Side-chain substitutions in a minibinder against a putative bacterial pterin-4-alpha-carbinolamine dehydratase

The target, a putative pterin-4-alpha-carbinolamine dehydratase: MRKLDQKEVSERLRKLEGWRQDGDTIVKEYKFSNFRGAVDFVDKAANVAEELNHHPTIIIDYNRVIITLTTHSRGGLTDRDFQEASLLNGLLRV

The starting minibinder, 88 residues long: FNVESRYQAGDLHVEARRSRDEDGRPQVEVRIYDNDRLWYILRADQDELAEVLGDILKNFPQVTEPFEQDLAGALYRYRDGEMRLVRR

In silico complex, binder last:
Amino acid sequence: MRKLDQKEVSERLRKLEGWRQDGDTIVKEYKFSNFRGAVDFVDKAANVAEELNHHPTIIIDYNRVIITLTTHSRGGLTDRDFQEASLLNGLLRV
Amino acid sequence: FNVESRYQAGDLHVEARRSRDEDGRPQVEVRIYDNDRLWYILRADQDELAEVLGDILKNFPQVTEPFEQDLAGALYRYRDGEMRLVRR
Repeated sequence: MRKLDQKEVSERLRKLEGWRQDGDTIVKEYKFSNFRGAVDFVDKAANVAEELNHHPTIIIDYNRVIITLTTHSRGGLTDRDFQEASLLNGLLRV
Repeated sequence: FNVESRYQAGDLHVEARRSRDEDGRPQVEVRIYDNDRLWYILRADQDELAEVLGDILKNFPQVTEPFEQDLAGALYRYRDGEMRLVRR
């Protein structure tokens, strides 16, 4: 697992619905109809993070959730971040 | 970030402070660190915080015992994946 260069990051982002780059991170905002929906999604997202042993920063603000992924040990983005982002996109059918 | 109260269990560190939403209404902001890495930022009123924090803390194996904790001026009680607001 290695830090991706900017060209590699841009290529992976094009294949990844709804995520944007913010410096050395990728970020996605989720919006739910109510607080319970946001909390239920976070429960599922936490399970993905545990299974991958790769934990994002998760902000919960009422019905909004913001997930930020980076690989701290590499100081930037790796394929593990994009793998997790793809799995998190799979949770959108909540 | 101006921490008003803290809870710690091993490498798990929870910091809380009063905050305000975009309309200026009172909230509590909670930050949860595991091994010095920020995992969660929660912004909620006191009642919502109990629900969401209880759901989150049950996933941290460091939390092995029931506890009561002041978080930004309110007292909460945690036991086995459930957190309740005890005193405002």

The site combines a target strand, Thr57 to Asp61, with a neighbouring helix. The binder's fourth strand pairs with that strand through backbone hydrogen bonds. The binder's first helix meets the target helix, which presents hydrophobic Phe35 and Val39 beside charged Arg36, Asp40 and Asp43. However plausible they look, the structures and binding effects described here are only predictions, with nothing measured. Each design is made from the running best, initially the starting sequence, and compared with it.

Q: What happens if we change binder Leu38 to Tyr, in the fourth strand?

A: The design ranks worse. Leucine rests against target Thr57 and hydrogen bonds to it through the backbone, whereas tyrosine finds no lasting contact. Binder Val52 also loses touch with target Val39, suggesting that the larger ring disturbs the fit beyond its own position.

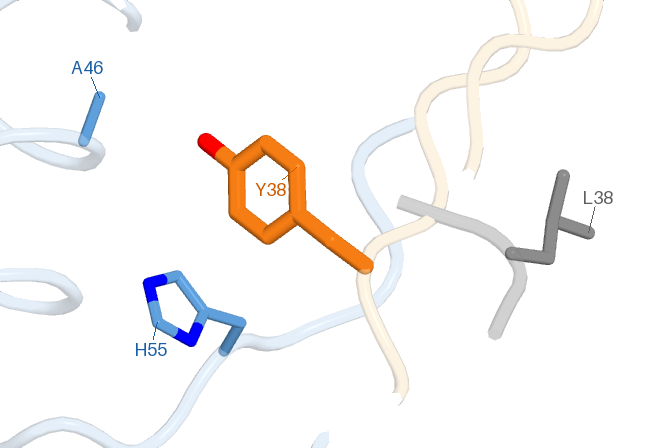
Leu38 to Tyr near target Ala46 and His55, with the old binder laid onto the new pose, the old side chain gray, the new one orange and target residues blue. Dashes in these pictures mark polar contacts in a single prediction; some don't hold up in repeat predictions, and the text doesn't count them.

Q: One place along the strand, what does Trp39 to Thr do?

A: Predicted affinity falls. The backbone hydrogen bond with target Ile58 survives, but the contact with target His55 goes. Threonine suits a strand, yet it seems too short to cover the histidine as the broad indole does.

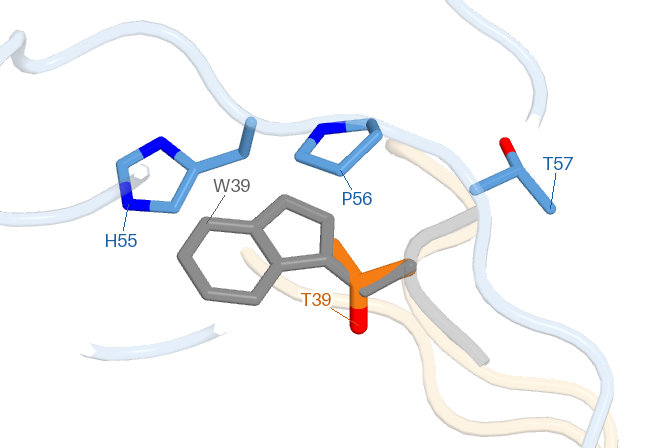
Trp39 to Thr beside target His55, Pro56 and Thr57.

Q: How does Leu38 to Phe fare, an aromatic ring with no hydroxyl?

A: It scores far below the running best. Phenylalanine keeps the backbone hydrogen bond to target Thr57 but loses leucine's packing there. New contacts elsewhere, binder Gln27 with target Tyr62 and binder Ala44 with target Phe35, do not compensate. Tyrosine's trouble therefore probably goes beyond its hydroxyl.

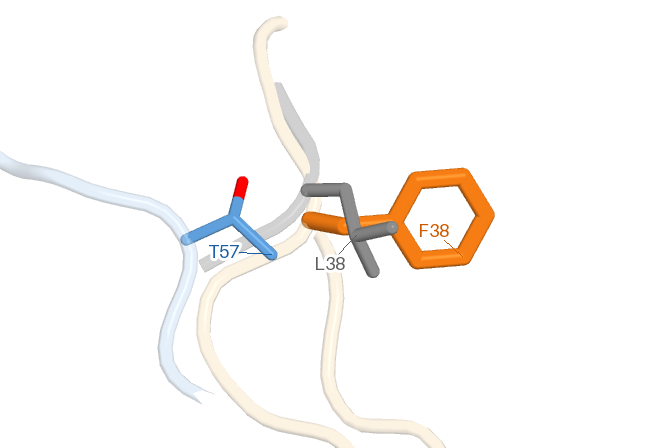
Leu38 to Phe next to target Thr57.

Q: And Leu38 to Gln, which is flexible and polar?

A: This ranks far worse. Again the backbone bond to target Thr57 stays while the packing disappears. Binder Arg37 also stops leaning on target His72, and binder Glu51 on target Arg36. Leucine's branched, nonpolar shape appears to fit against the threonine better than either a ring or an amide.

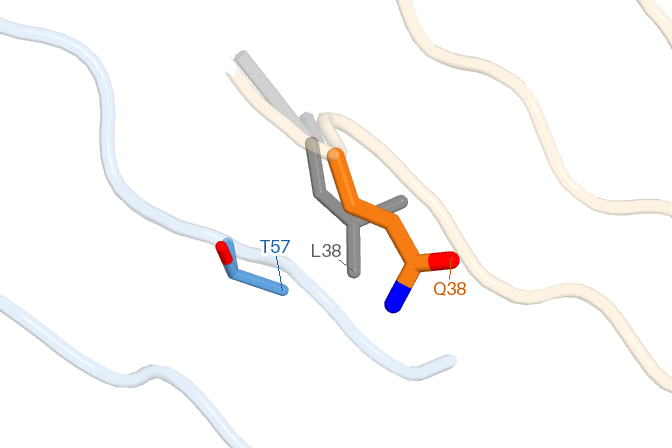
Leu38 to Gln with target Thr57.

Q: Suppose we combine Arg37 to Lys and Leu38 to Met in the strand with Ile56 to Thr and Lys58 to Gly in the first helix?

A: Predicted affinity falls steeply, and the binder cannot be placed reliably. Beforehand, binder Arg37 engages target His72 and the His55 backbone, and binder Leu38 meets target Thr57. Binder Ile56 only grazes target Ile60, and Lys58 has no regular partner. Altered strand contacts or a helix loosened by glycine could be responsible, but we cannot separate the substitutions.

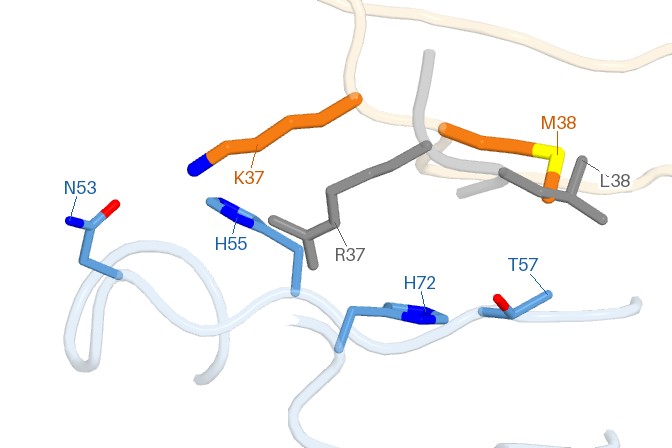
Arg37 to Lys and Leu38 to Met near target Asn53, His55, Thr57 and His72.

Q: What follows from Tyr40 to Leu, in the middle of the fourth strand?

A: The design scores far below the running best, with no dependable bound arrangement. Tyrosine lies against target Ile58. Leucine is also hydrophobic, so the ring's reach or flat face may be what matters, though we have no trustworthy new contacts to check.

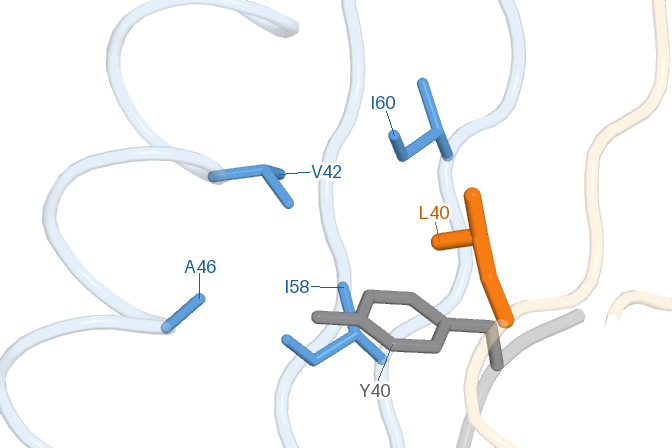
Tyr40 to Leu among target Val42, Ala46, Ile58 and Ile60.

Q: What about Tyr40 to Met together with Glu51 to Asp, Val52 to Leu and Asp55 to Ser in the helix?

A: The combination ranks far worse. Met40 adds target Val42 to its Ile58 contact, and Leu52 reaches target Ile60 as well as Phe35 and Val39. However, the shorter Asp51 keeps only its salt bridge to target Arg36, Ser55 gives up its own bridge to that arginine, and binder Leu38 stops packing against target Thr57. These losses, or crowding at position 52, may outweigh the added hydrophobic contact.

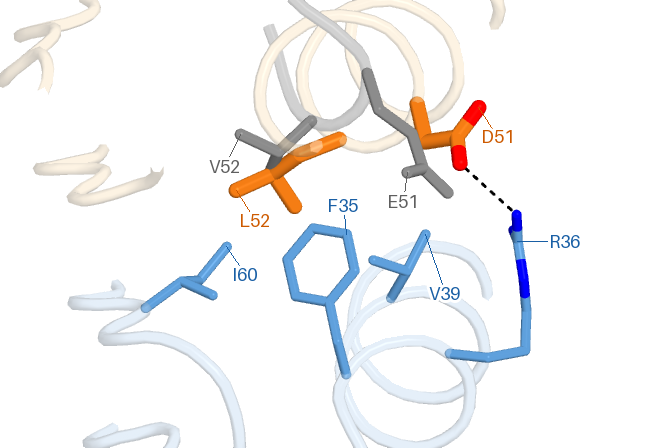
Val52 to Leu and Glu51 to Asp facing target Phe35, Arg36, Val39 and Ile60.

Q: Take Trp39 to Asn and Ile41 to Met in the strand, with Val52 to Phe and Lys58 to Asn in the helix. Where does that land?

A: Far below the running best. Asn39 keeps the strand pairing but loses target His55, while Met41 preserves isoleucine's contacts with target Ile58, Ile59 and Ile60. Phe52 extends to target Ile60, and binder position 58 remains unengaged. The uncovered histidine and the bulk at 52 are both plausible causes, though neither is isolated here.

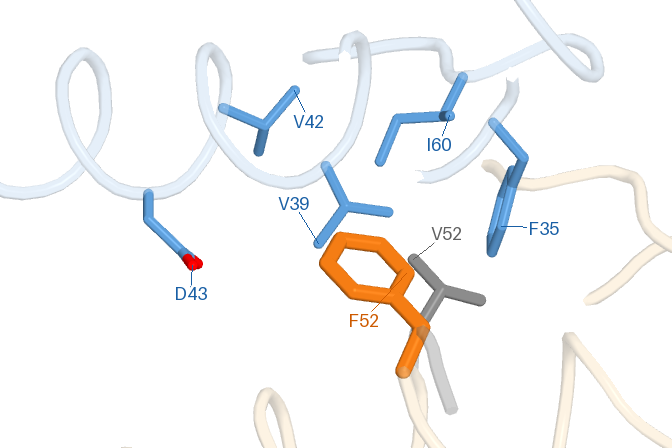
Val52 to Phe with target Phe35, Val39, Val42, Asp43 and Ile60.

Q: What does a positive charge in the strand do, with Trp39 to Arg?

A: Predicted affinity rises, and Arg39 joins the running best. Arginine retains both the packing against target His55 and the backbone bond with Ile58, and it adds a salt bridge to target Glu50. Its long chain apparently does tryptophan's job while carrying a charge to a nearby acid.

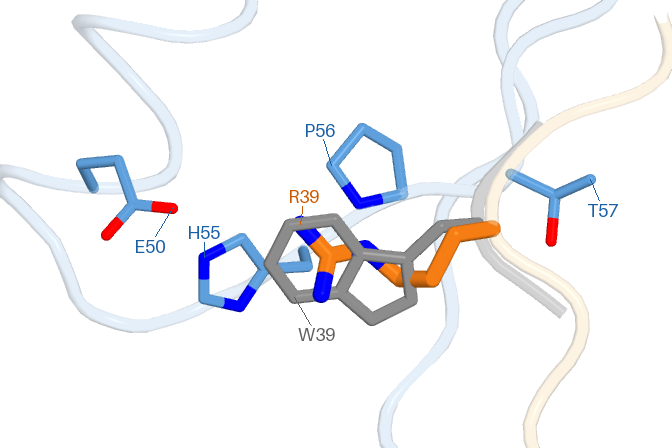
Trp39 to Arg near target Glu50, His55, Pro56 and Thr57.

Q: And a negative charge in the helix, with Val52 to Asp?

A: This design ranks far worse, and its placement on the target is uncertain. Valine sits against target Phe35 and Val39. A carboxylate there would have to shed water with only nonpolar partners in return, which likely explains the result.

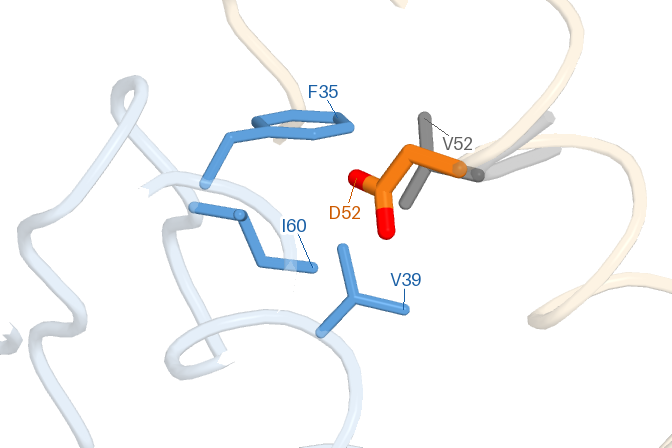
Val52 to Asp opposite target Phe35, Val39 and Ile60.

Q: What if that side chain is removed, with Val52 to Gly?

A: Predicted affinity rises sharply, so Gly52 is carried forward with Arg39. Glycine only brushes target Phe35 and Val39, but other contacts form: binder Tyr40 with target Val42, binder Ala44 with Phe35, and binder Asp55 with Val39. Although glycine usually costs helix stability, removing valine may let the surrounding surfaces settle closer together.

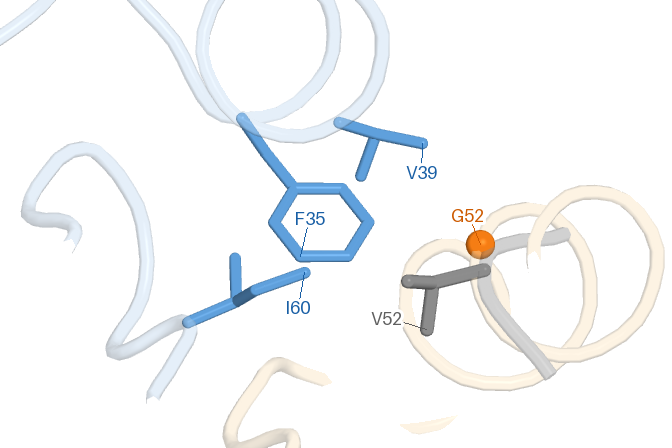
Val52 to Gly opposite target Phe35, Val39 and Ile60.

Q: Now consider Glu22 to Asp in a loop, Ala44 to Leu in the fourth strand, and Asp55 to Tyr and Ile56 to Tyr in the helix. What results?

A: The design scores far below the running best. Asp22 forms a salt bridge with target Arg64, Leu44 touches target Tyr62 as well as Phe35, and Tyr56 keeps isoleucine's contacts with target Val42 and Ile60. Meanwhile Tyr55 loses the bridge to target Arg36, and binder Tyr40 parts from Val42. The larger side chains may collectively undo the close fit.

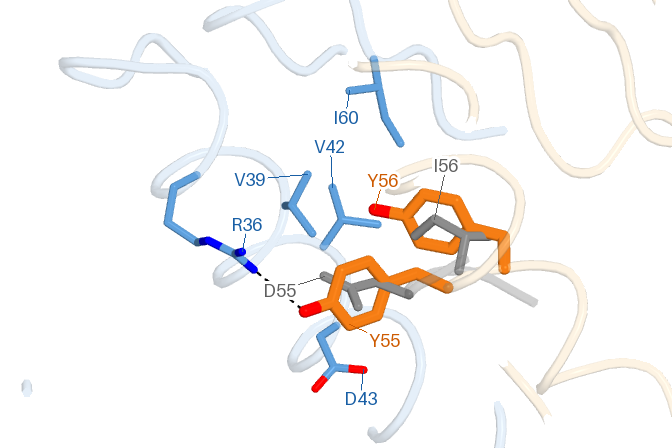
Asp55 to Tyr and Ile56 to Tyr with target Arg36, Val39, Val42, Asp43 and Ile60.

Q: How do Gln27 to Arg in the third strand, Arg39 to Thr in the fourth, Asp45 to Pro in the following loop and Leu49 to Ile in the helix add up?

A: Predicted affinity is about unchanged, and the running best stays. Thr39 loses target Glu50 and His55, and binder Leu38 loses its packing with target Thr57. In exchange, binder Pro45 and Glu48 engage target Tyr62. Arg27 and Ile49 have little or no target contact. Gains in the loop may be offsetting losses along the strand.

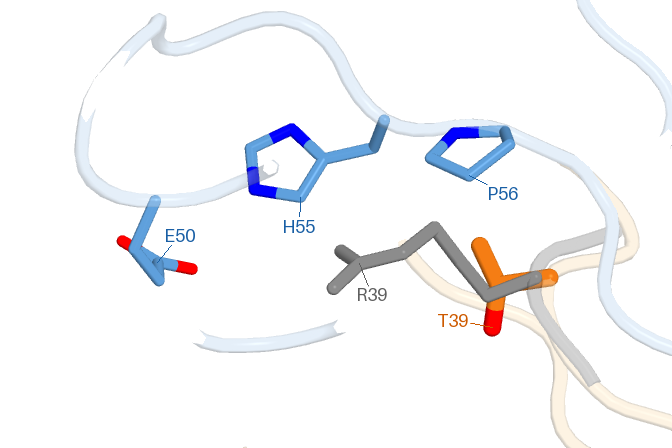
Arg39 to Thr beside target Glu50, His55 and Pro56.

Q: What is the effect of Glu51 to Tyr, in the helix?

A: It ranks about level with the running best and is not kept. Glutamate's salt bridge to target Arg36 gives way to ring packing against target Phe35, Arg36 and Val39. Binder Leu42 gains Phe35, while binder Tyr40 loses target Val42. The trade appears roughly even.

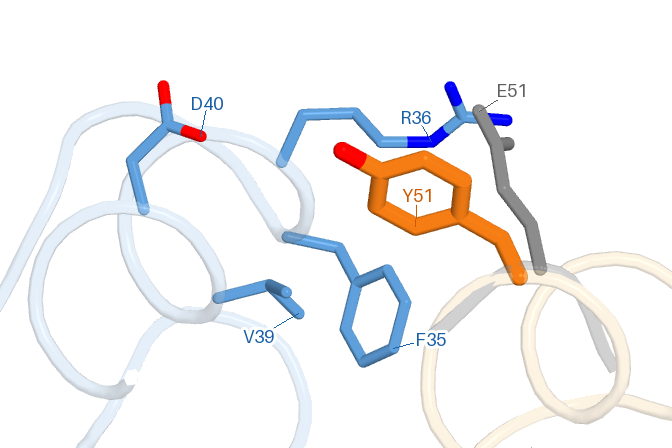
Glu51 to Tyr with target Phe35, Arg36, Val39 and Asp40.

Q: In the loop after the fourth strand, how does Asp45 to Leu do?

A: It ranks worse. Neither side chain holds a consistent contact with the target, and binder Leu42 even gains one with target Phe35. The contacts do not explain this decline.

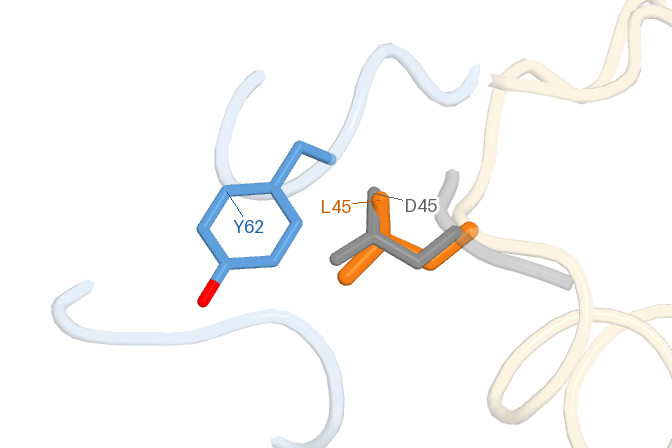
Asp45 to Leu near target Tyr62.

Q: What if Gln27 to Arg and Asp45 to Pro come with Gly52 to Ala and Asp55 to Arg in the helix?

A: The design scores above the running best, and all four substitutions are kept. Asp55 pairs with target Arg36 but sits near the like charges of target Asp40 and Asp43. Arg55 instead forms salt bridges with both acids and still touches target Val39. Ala52 sets a methyl group against target Phe35 and Val39. Binder Pro45 and Glu48 again engage target Tyr62, which Arg27 only skims. Better charge matching and loop packing probably help, but no single substitution can take the credit.

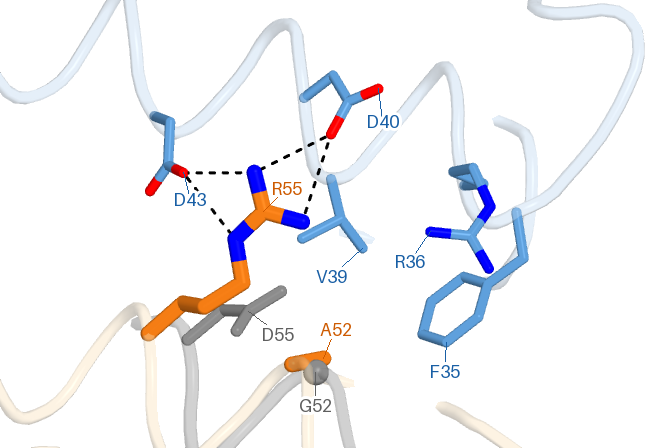
Asp55 to Arg and Gly52 to Ala facing target Phe35, Arg36, Val39, Asp40 and Asp43.

Q: In that same helix, what comes of Ala52 to Trp?

A: Predicted affinity falls a long way, so alanine stays. Tryptophan reaches target Ala38, Val42 and Ile60 in addition to Phe35 and Val39. Yet binder Leu42 leaves Phe35, and binder Glu22 and Arg43 lose their salt bridges to target Arg64 and Asp61, respectively. The indole seems to act as a wedge, gaining local contact at the expense of the wider interface.

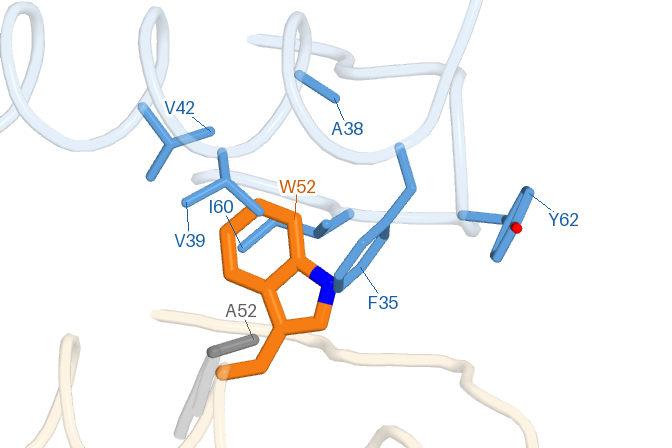
Ala52 to Trp among target Phe35, Ala38, Val39, Val42, Ile60 and Tyr62.

The best design overall ranks far better than the start and carries Gln27 to Arg, Trp39 to Arg, Asp45 to Pro, Val52 to Ala and Asp55 to Arg.

Its sequence is: FNVESRYQAGDLHVEARRSRDEDGRPRVEVRIYDNDRLRYILRAPQDELAEALGRILKNFPQVTEPFEQDLAGALYRYRDGEMRLVRR

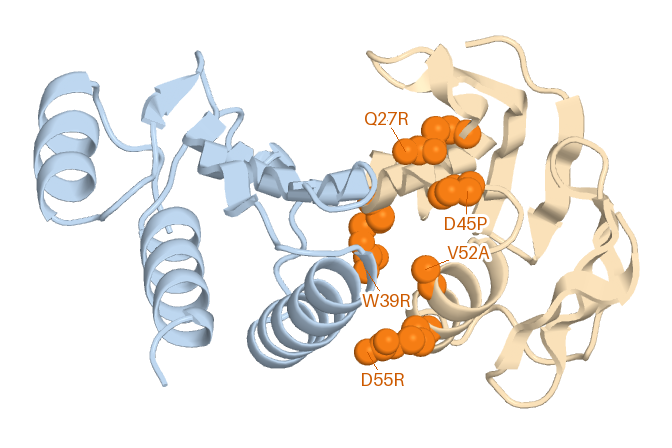
The whole final complex, with the target pale blue, the binder pale orange and the side chains that differ from the start as orange spheres.

The predictions favor a binder whose residues 38 to 43 pair with the target backbone and side chains from Thr57 to Tyr62. Along that strand they prefer leucine at 38 against target Thr57, tyrosine at 40 against target Ile58, and arginine at 39, which spans target His55 and Glu50. In the loop, binder Pro45 and Glu48 against target Tyr62 belong to the favored combination, as does Arg55 in the helix facing target Asp40 and Asp43, although the proline and this arginine are tested only alongside other changes. Binder position 51 accepts either glutamate or tyrosine beside target Arg36, while position 52 does best with glycine or alanine opposite target Phe35 and Val39.

The same predictions argue against aromatic rings or glutamine at 38, short polar side chains at 39, leucine at 40 or 45, and an acid or a bulky group at 52. On this surface, a close fit across the whole interface appears to matter more than how much of the target any one side chain can reach.